# Side-chain swaps in a minibinder against a DUF3303 protein

The target is a DUF3303 domain-containing protein from Chloroflexota.

Target sequence: MLFHVTATHSADNCPGYNRELMPPMLEAIEGSSDLATELGIKVHFMVSAAPKHVSYILLETDDSSRIPLWANSFPYKQEFDINPVMHEEKMAAMAREMMAAQPS

Starting minibinder: SPRLAAEQTLKRSRKKIAASYDADDPESIANALKAAERLANSPVFNKLDDPEVVFRRSQASALLIMVDRYIRSGNPDALKDYLKAFADA

Folding the sequences together gives this model.
């Protein structure tokens, strides 16, 4: 199942404004793919809009309870918006199947 | 309030673990793991029908996972920086 995550932090919590946070943040980023694998999470992308203090992440997992464990491993205060999503091609395929199964 | 108790216990415990951690002392490193285990298993997180309490439990569990990983990787200096960053958040 596919999940989109928006991770937001305040400027006061940003590693860019707090040099002491940068080393542990870099370590967490470097280890994050291995941790995700251990938790049964596939990370499709993780990208940052650094001037906006936000990251956009696409995750895939069969156990959504693992997402907060992975997200909370990053050592600074963030807020997370976690939403189940699906690819538009899959949405279209489901819609076609539902239309074909409808009684006339 | 179960929400306040979970939040305060997590905040206090993170600061206490960070403050007592010494990367050059093997007993201190072992104690950090035990403290993270006690926090993750704390009864303050037992109200499983409250999403806020469940989220705070996931924060405690994530801390335990990361403490264990740093110890097993033999990286006590990285754990020091991690604990300090987490306590200041």
């Amino acid at each position: 199942m596919l999940f989109h995550v928006t991770a937001t932090h305040s400027a006061d919590n940003c590693p860019g404004y707090n040099r002491e946070l940068m080393p542990p943040m870099l370590e967490a980023i470097e280890g994050s793919s291995d941790l995700a694998t251990e938790l049964g999470i596939k990370v499709h992308f993780m990208v940052s809009a650094a001037p906006k203090h936000v990251s956009y992440i696409l995750l895939e997992t069969d156990d959504s309870s693992r997402i907060p464990l992975w997200a909370n491993s990053f050592p600074y205060k963030q807020e997370f918006d976690i939403n189940p999503v699906m690819h538009e091609e899959k949405m279209a395929a489901m819609a076609r199947e539902m239309m074909a199964a409808q009684p006339s | 309030s179960p929400r306040l108790a979970a939040e305060q216990t997590l905040k206090r415990s993170r600061k206490k673990i960070a403050a007592s951690y010494d990367a050059d002392d093997p007993e201190s490193i072992a104690n950090a793991l035990k403290a993270a285990e006690r926090l993750a298993n704390s009864p303050v997180f037992n109200k499983l029908d409250d999403p806020e309490v469940v989220f705070r439990r996931s924060q405690a569990s994530a801390l335990l996972i990361m403490v264990d990983r740093y110890i097993r990787s033999g990286n006590p200096d990285a754990l020091k920086d991690y604990l300090k960053a987490f306590a200041d958040a």

Every structure and binding effect described here is predicted by computer, and none has been measured in a lab.

Round 1. The swap I65K, in the binder's third helix, is predicted to impair binding severely. In the starting design, our parent, I65 rests against target L69, whereas the lysine variant finds no reliable binding position. A charged side chain is probably a poor partner for that greasy leucine, and the parent stays.

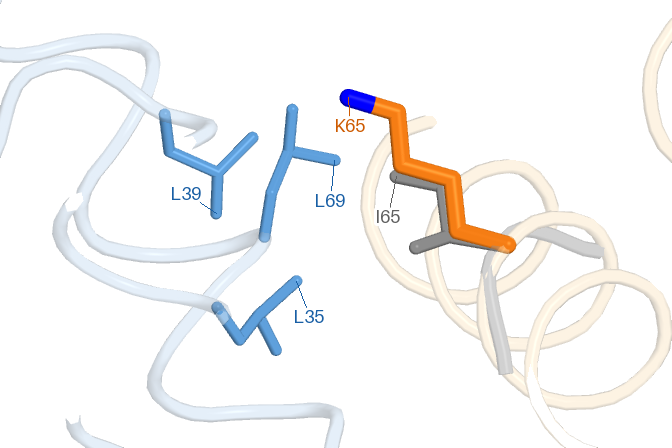
I65K laid onto the parent's pose, with the old side chain in gray, the new one in orange and target L35, L39 and L69 in blue. These views use one predicted model apiece and draw its polar contacts as dashes; the text follows the consensus of the predictions, so the two can differ.

Round 2. F55P+A85L, in helices 3 and 4, makes a far poorer predicted binder. The parent's F55 lies against target N72 and F80, and its A85 against target P24, but the variant cannot be placed with confidence. Proline may disturb the helix, or leucine may crowd a spot that fits alanine.

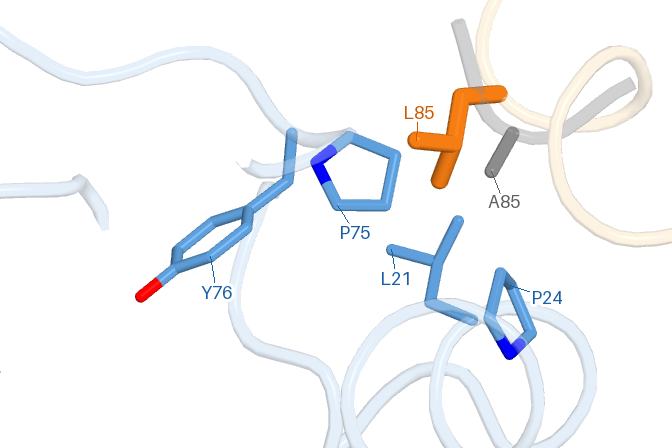
A85L overlaid on the parent's pose, near target L21, P24, P75 and Y76.

Round 3. F55K+Q59M is predicted to diminish binding sharply. The original residues sit a turn apart on helix 3 and both touch target N72. With the two replaced, no dependable complex emerges, so the contacts cannot tell us which swap is responsible.

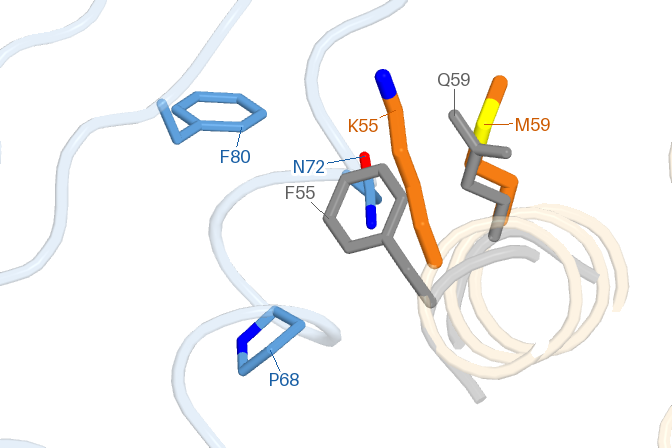
F55K+Q59M on the parent's pose, with target P68, N72 and F80.

Round 4. A62Q+N75R is much inferior by the score. Binder A62, in helix 3, nestles against target L69 and N72, while the binder's loop residue N75 has no lasting partner. The variant's placement is uncertain. Glutamine may be too large for the alanine's space, though the paired swap leaves that unproven.

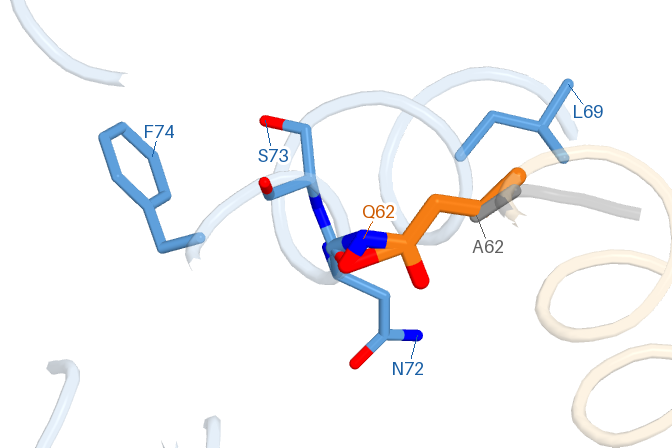
A62Q beside target L69, N72, S73 and F74.

Round 5. With A62Y+A89Q, predicted binding is again greatly impaired. The parent sets A62 against target L69 and N72 and its terminal A89 against target Y76 and K77, while the variant has no convincing fit. A bulky ring at position 62 is a plausible cause, although neither swap is tested alone.

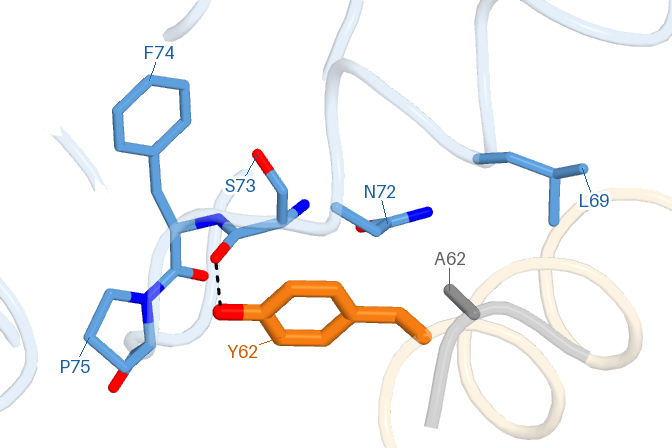
A62Y among target L69, N72, S73, F74 and P75.

Round 6. F55K+S58D gives a far poorer predicted binder, so the starting design remains the parent. Its S58, on helix 3, hydrogen bonds to target N72, which binder F55 also touches. The variant docks too uncertainly to show what replaces those contacts. Aspartate could be costly because it favors helices poorly and resists burial.

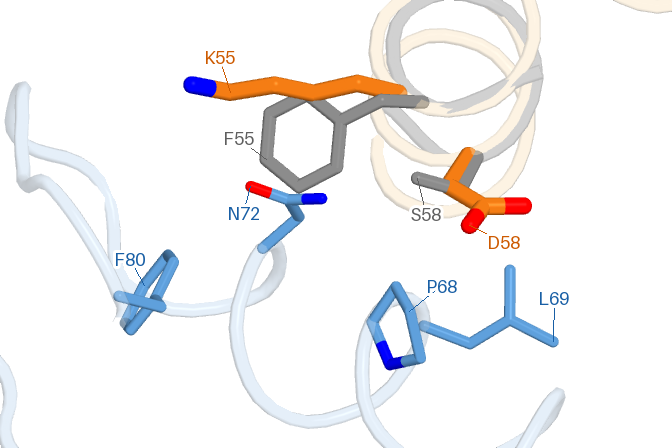
F55K+S58D superimposed on the parent's pose, with target P68, L69, N72 and F80.

Round 7. D88L+A89Q, at the binder's C-terminal end, is predicted to improve binding and becomes the parent. D88 has no steady partner, whereas L88 grazes target L21. Q89 keeps alanine's contact with target Y76 but not with K77. Elsewhere, binder R69 gains a hydrogen bond to the backbone of target G31, binder R72 forms a salt bridge with target E38, and binder Y82 settles against target S73. Trading an acid for leucine near a nonpolar residue may help, but the credit belongs to the pair.

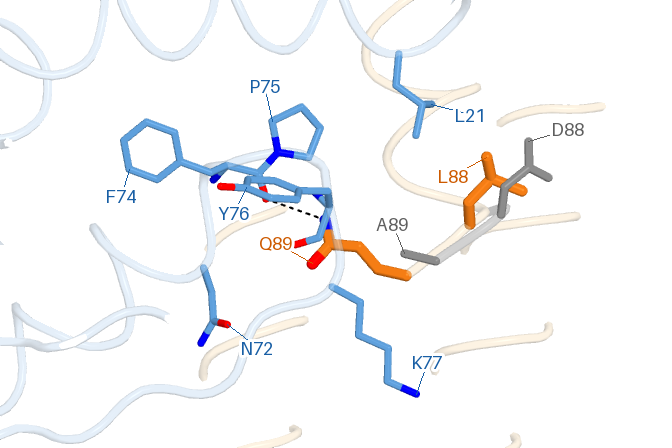
D88L+A89Q with target L21, P75, Y76 and K77.

Round 8. S58H+R69H, both in helix 3, is predicted to diminish binding drastically. In the parent, S58 hydrogen bonds to target N72, while R69 engages target G31, L35 and E38. The variant has no trustworthy docking position. Histidine is shorter than arginine and mostly neutral, so it probably cannot sustain the salt bridge to E38, and it may also crowd the serine's site.

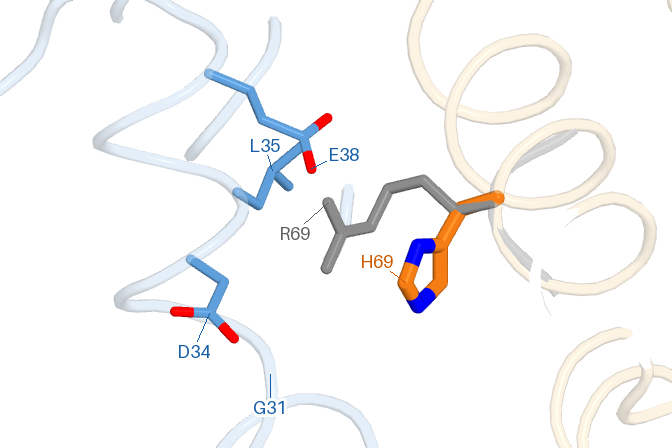
R69H laid onto the parent's pose, facing target G31, D34, L35 and E38.

Round 9. A62Y+R69D is far inferior to the parent by the score. It alters both the alanine against target L69 and N72 and the arginine paired with target E38, leaving no well-defined complex. Crowding by tyrosine and repulsion between aspartate and E38 are both reasonable explanations.

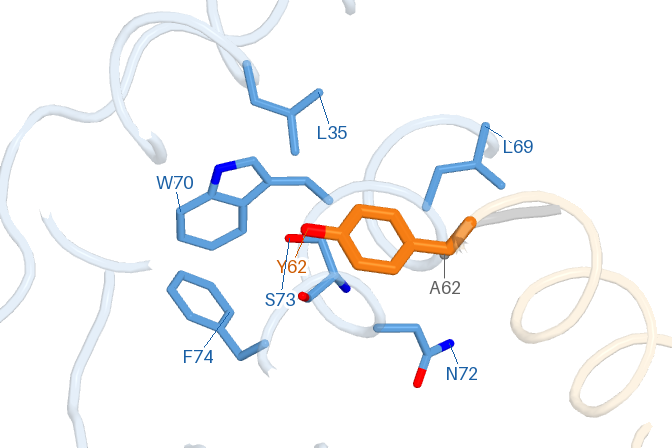
A62Y on the parent's pose, surrounded by target L35, L69, W70, N72, S73 and F74.

Round 10. N75K, in the loop between helices 3 and 4, is predicted to boost binding and is carried forward. Where asparagine has no regular contact, lysine forms a salt bridge with target E27, and binder Y70 and A78 now meet that glutamate too. The hydrogen bond from binder R69 to target G31 and the bridge from binder R72 to target E38 drop out. The gains around E27 apparently outweigh those losses.

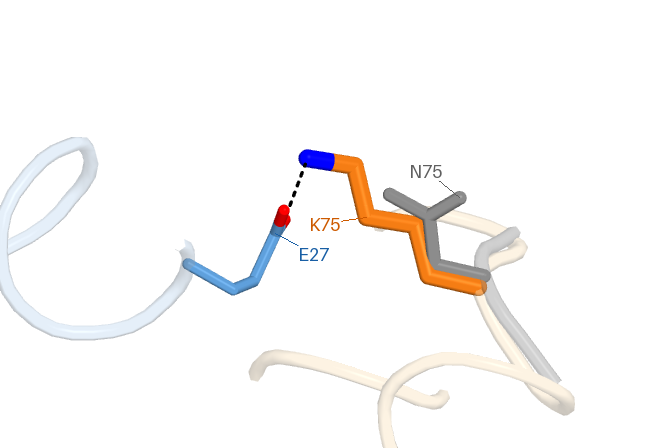
N75K next to target E27.

Round 11. K84E+A85E, in helix 4, yields a much poorer predicted binder. The parent's K84 only brushes target E20, and its A85 tucks against target P24 and P75. No reliable arrangement appears for the variant. One new glutamate may repel E20, while the other would push bulk and charge against two nonpolar proline rings.

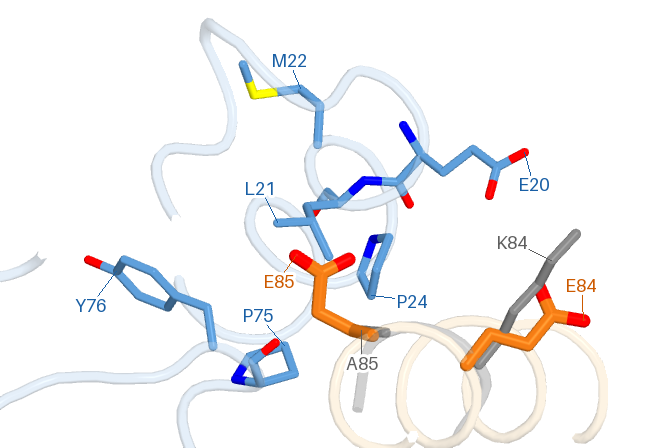
K84E+A85E overlaid on the parent's pose, near target E20, L21, P24 and P75.

Round 12. K75I alone is predicted to impair binding heavily. Isoleucine cannot make lysine's salt bridge to target E27, and the binder's placement becomes uncertain. The lost bridge is unlikely to be the whole story, since earlier parents dock with asparagine here. A branched, hydrophobic side chain may also suit this loop badly.

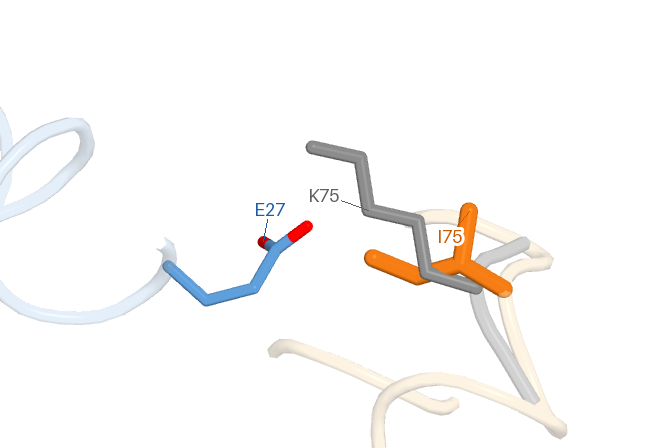
K75I alongside target E27.

Round 13. F55V+Q89N is a poorer predicted binder and is set aside. Valine loses phenylalanine's contacts with target N72 and F80. In the current parent, Q89 hydrogen bonds to the backbone of target P75 and K77; the shorter N89 keeps only the K77 bond, while still lying against Y76 and K77. Binder S58 also lets go of target P68 and N72, and binder L88 of target E20, although binder R69 regains its bond to target G31. Both ends of the interface seem to loosen.

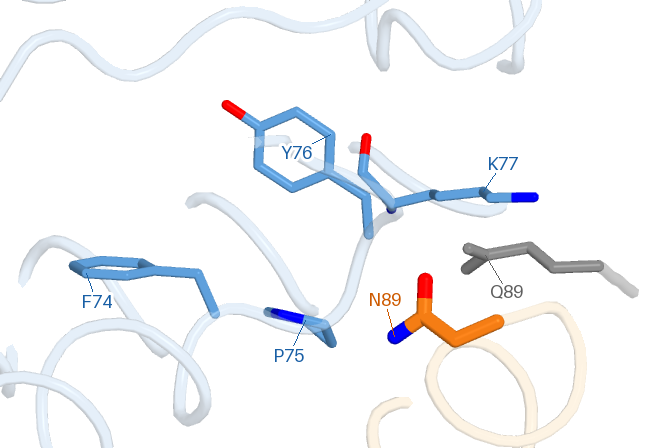
Q89N with the parent laid onto the new pose, beside target F74, P75, Y76 and K77.

Round 14. F55K+S58N is superior by the score and takes over as parent. K55 exchanges phenylalanine's packing against target N72 and F80 for a salt bridge with target E79. N58 retains serine's contact with target P68 but lacks its hydrogen bond to N72. The charge pair plausibly pays for these losses. Yet F55K also appears in the setbacks of rounds 3 and 6, so its value may depend on the accompanying swap or on the parent.

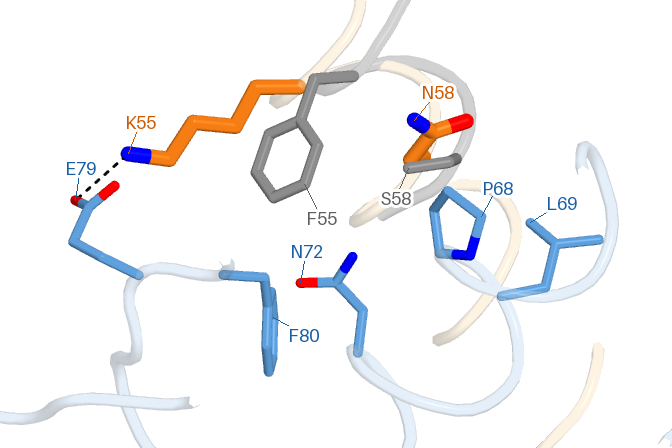
F55K+S58N with target P68, L69, N72, E79 and F80.

Round 15. I65W+D81K is predicted to diminish binding by a wide margin. Tryptophan meets target L35 and L39 in place of isoleucine's partner, L69. On helix 4, K81 only skims target P24, which D81 sits against. The large ring may fit poorly despite its hydrophobic neighbors, or the charge reversal may be at fault.

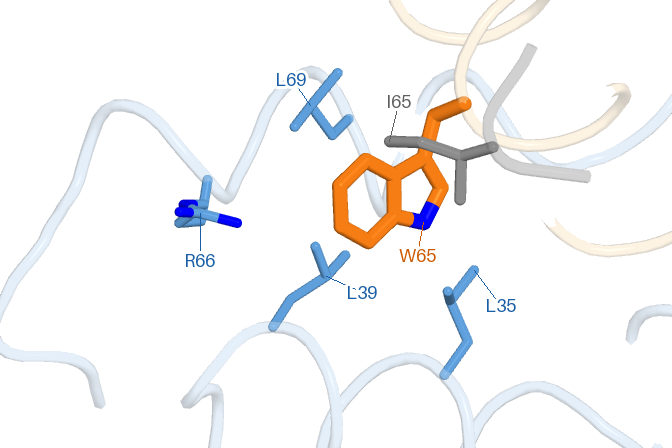
I65W near target L35, L39, R66 and L69.

Round 16. D68R, in helix 3, leaves predicted binding essentially unchanged and is not kept. Neither side chain has a persistent contact with the target, which probably explains why reversing the charge matters so little. Binder Q89 loses its hydrogen bonds to the backbone of target P75 and K77 at no evident cost.

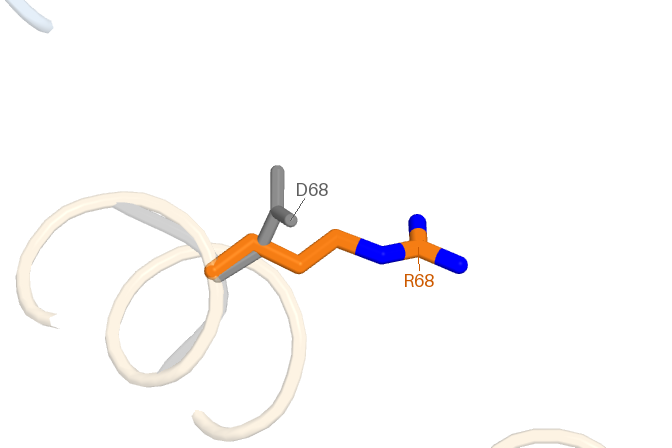
D68R, with no target residue close enough to be drawn.

Round 17. F86V, in helix 4, makes a better predicted binder and is adopted. Valine leans on target P75 just as phenylalanine does, while binder Q89 loses its hydrogen bonds to the backbone of target P75 and K77. These contacts do not explain the gain, though a smaller side chain might sit more easily against the proline.

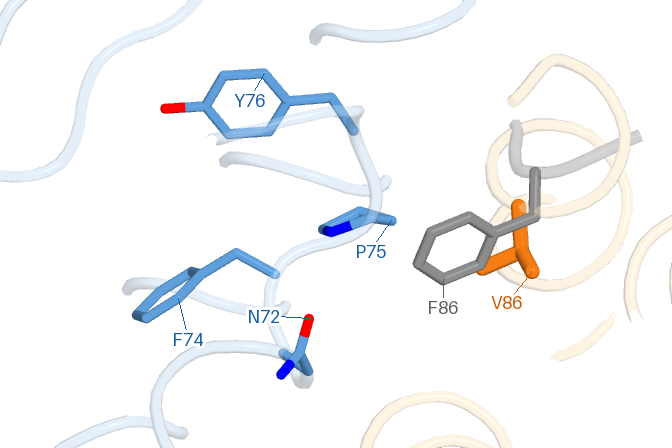
F86V beside target N72, F74, P75 and Y76.

The best design overall carries F55K+S58N+N75K+F86V+D88L+A89Q. It is a far better predicted binder than the start, and its interface is modelled with confidence.

Final sequence: SPRLAAEQTLKRSRKKIAASYDADDPESIANALKAAERLANSPVFNKLDDPEVVKRRNQASALLIMVDRYIRSGKPDALKDYLKAVALQ

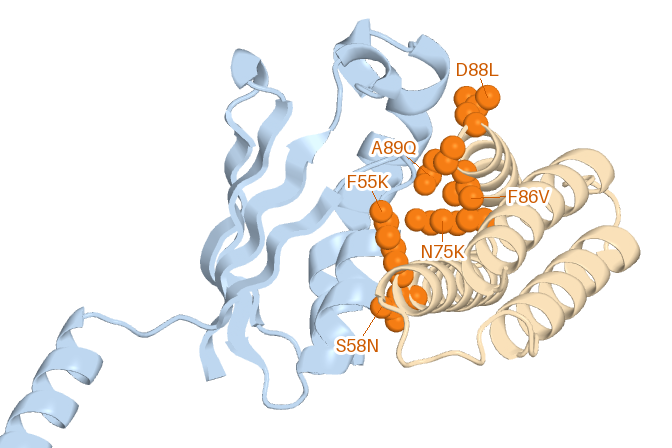
The whole final complex, with the target in pale blue, the binder in pale orange and side chains that differ from the start as orange spheres.

For this target, the predictions favor a compact, largely nonpolar center on binder helices 3 and 4. Binder A62 and I65 cover target L69, while binder Q59 and M66 meet target N72 and S73. Binder Y82 hydrogen bonds to the backbone of target S73 and joins A85 and V86 around target P75, with valine preferred to phenylalanine at 86. Binder D81 and A85 contact target P24, and the L88 and Q89 pair extends the interface to target E20, Y76 and K77.

Around that center, the predictions favor long, positive side chains that can reach the target's glutamates: binder K55 for E79, K75 for E27, and R69 and R72 for E38. Positive charge without a partner, as at binder position 68, brings no predicted benefit.

The clearest things to avoid in the binder are lysine at 65 and isoleucine at 75, each predicted to be very damaging alone. Larger residues at 62 or 85, replacements for R69, tryptophan at 65, proline at 55 and aspartate or histidine at 58 also look unfavorable, though that evidence comes only from paired swaps.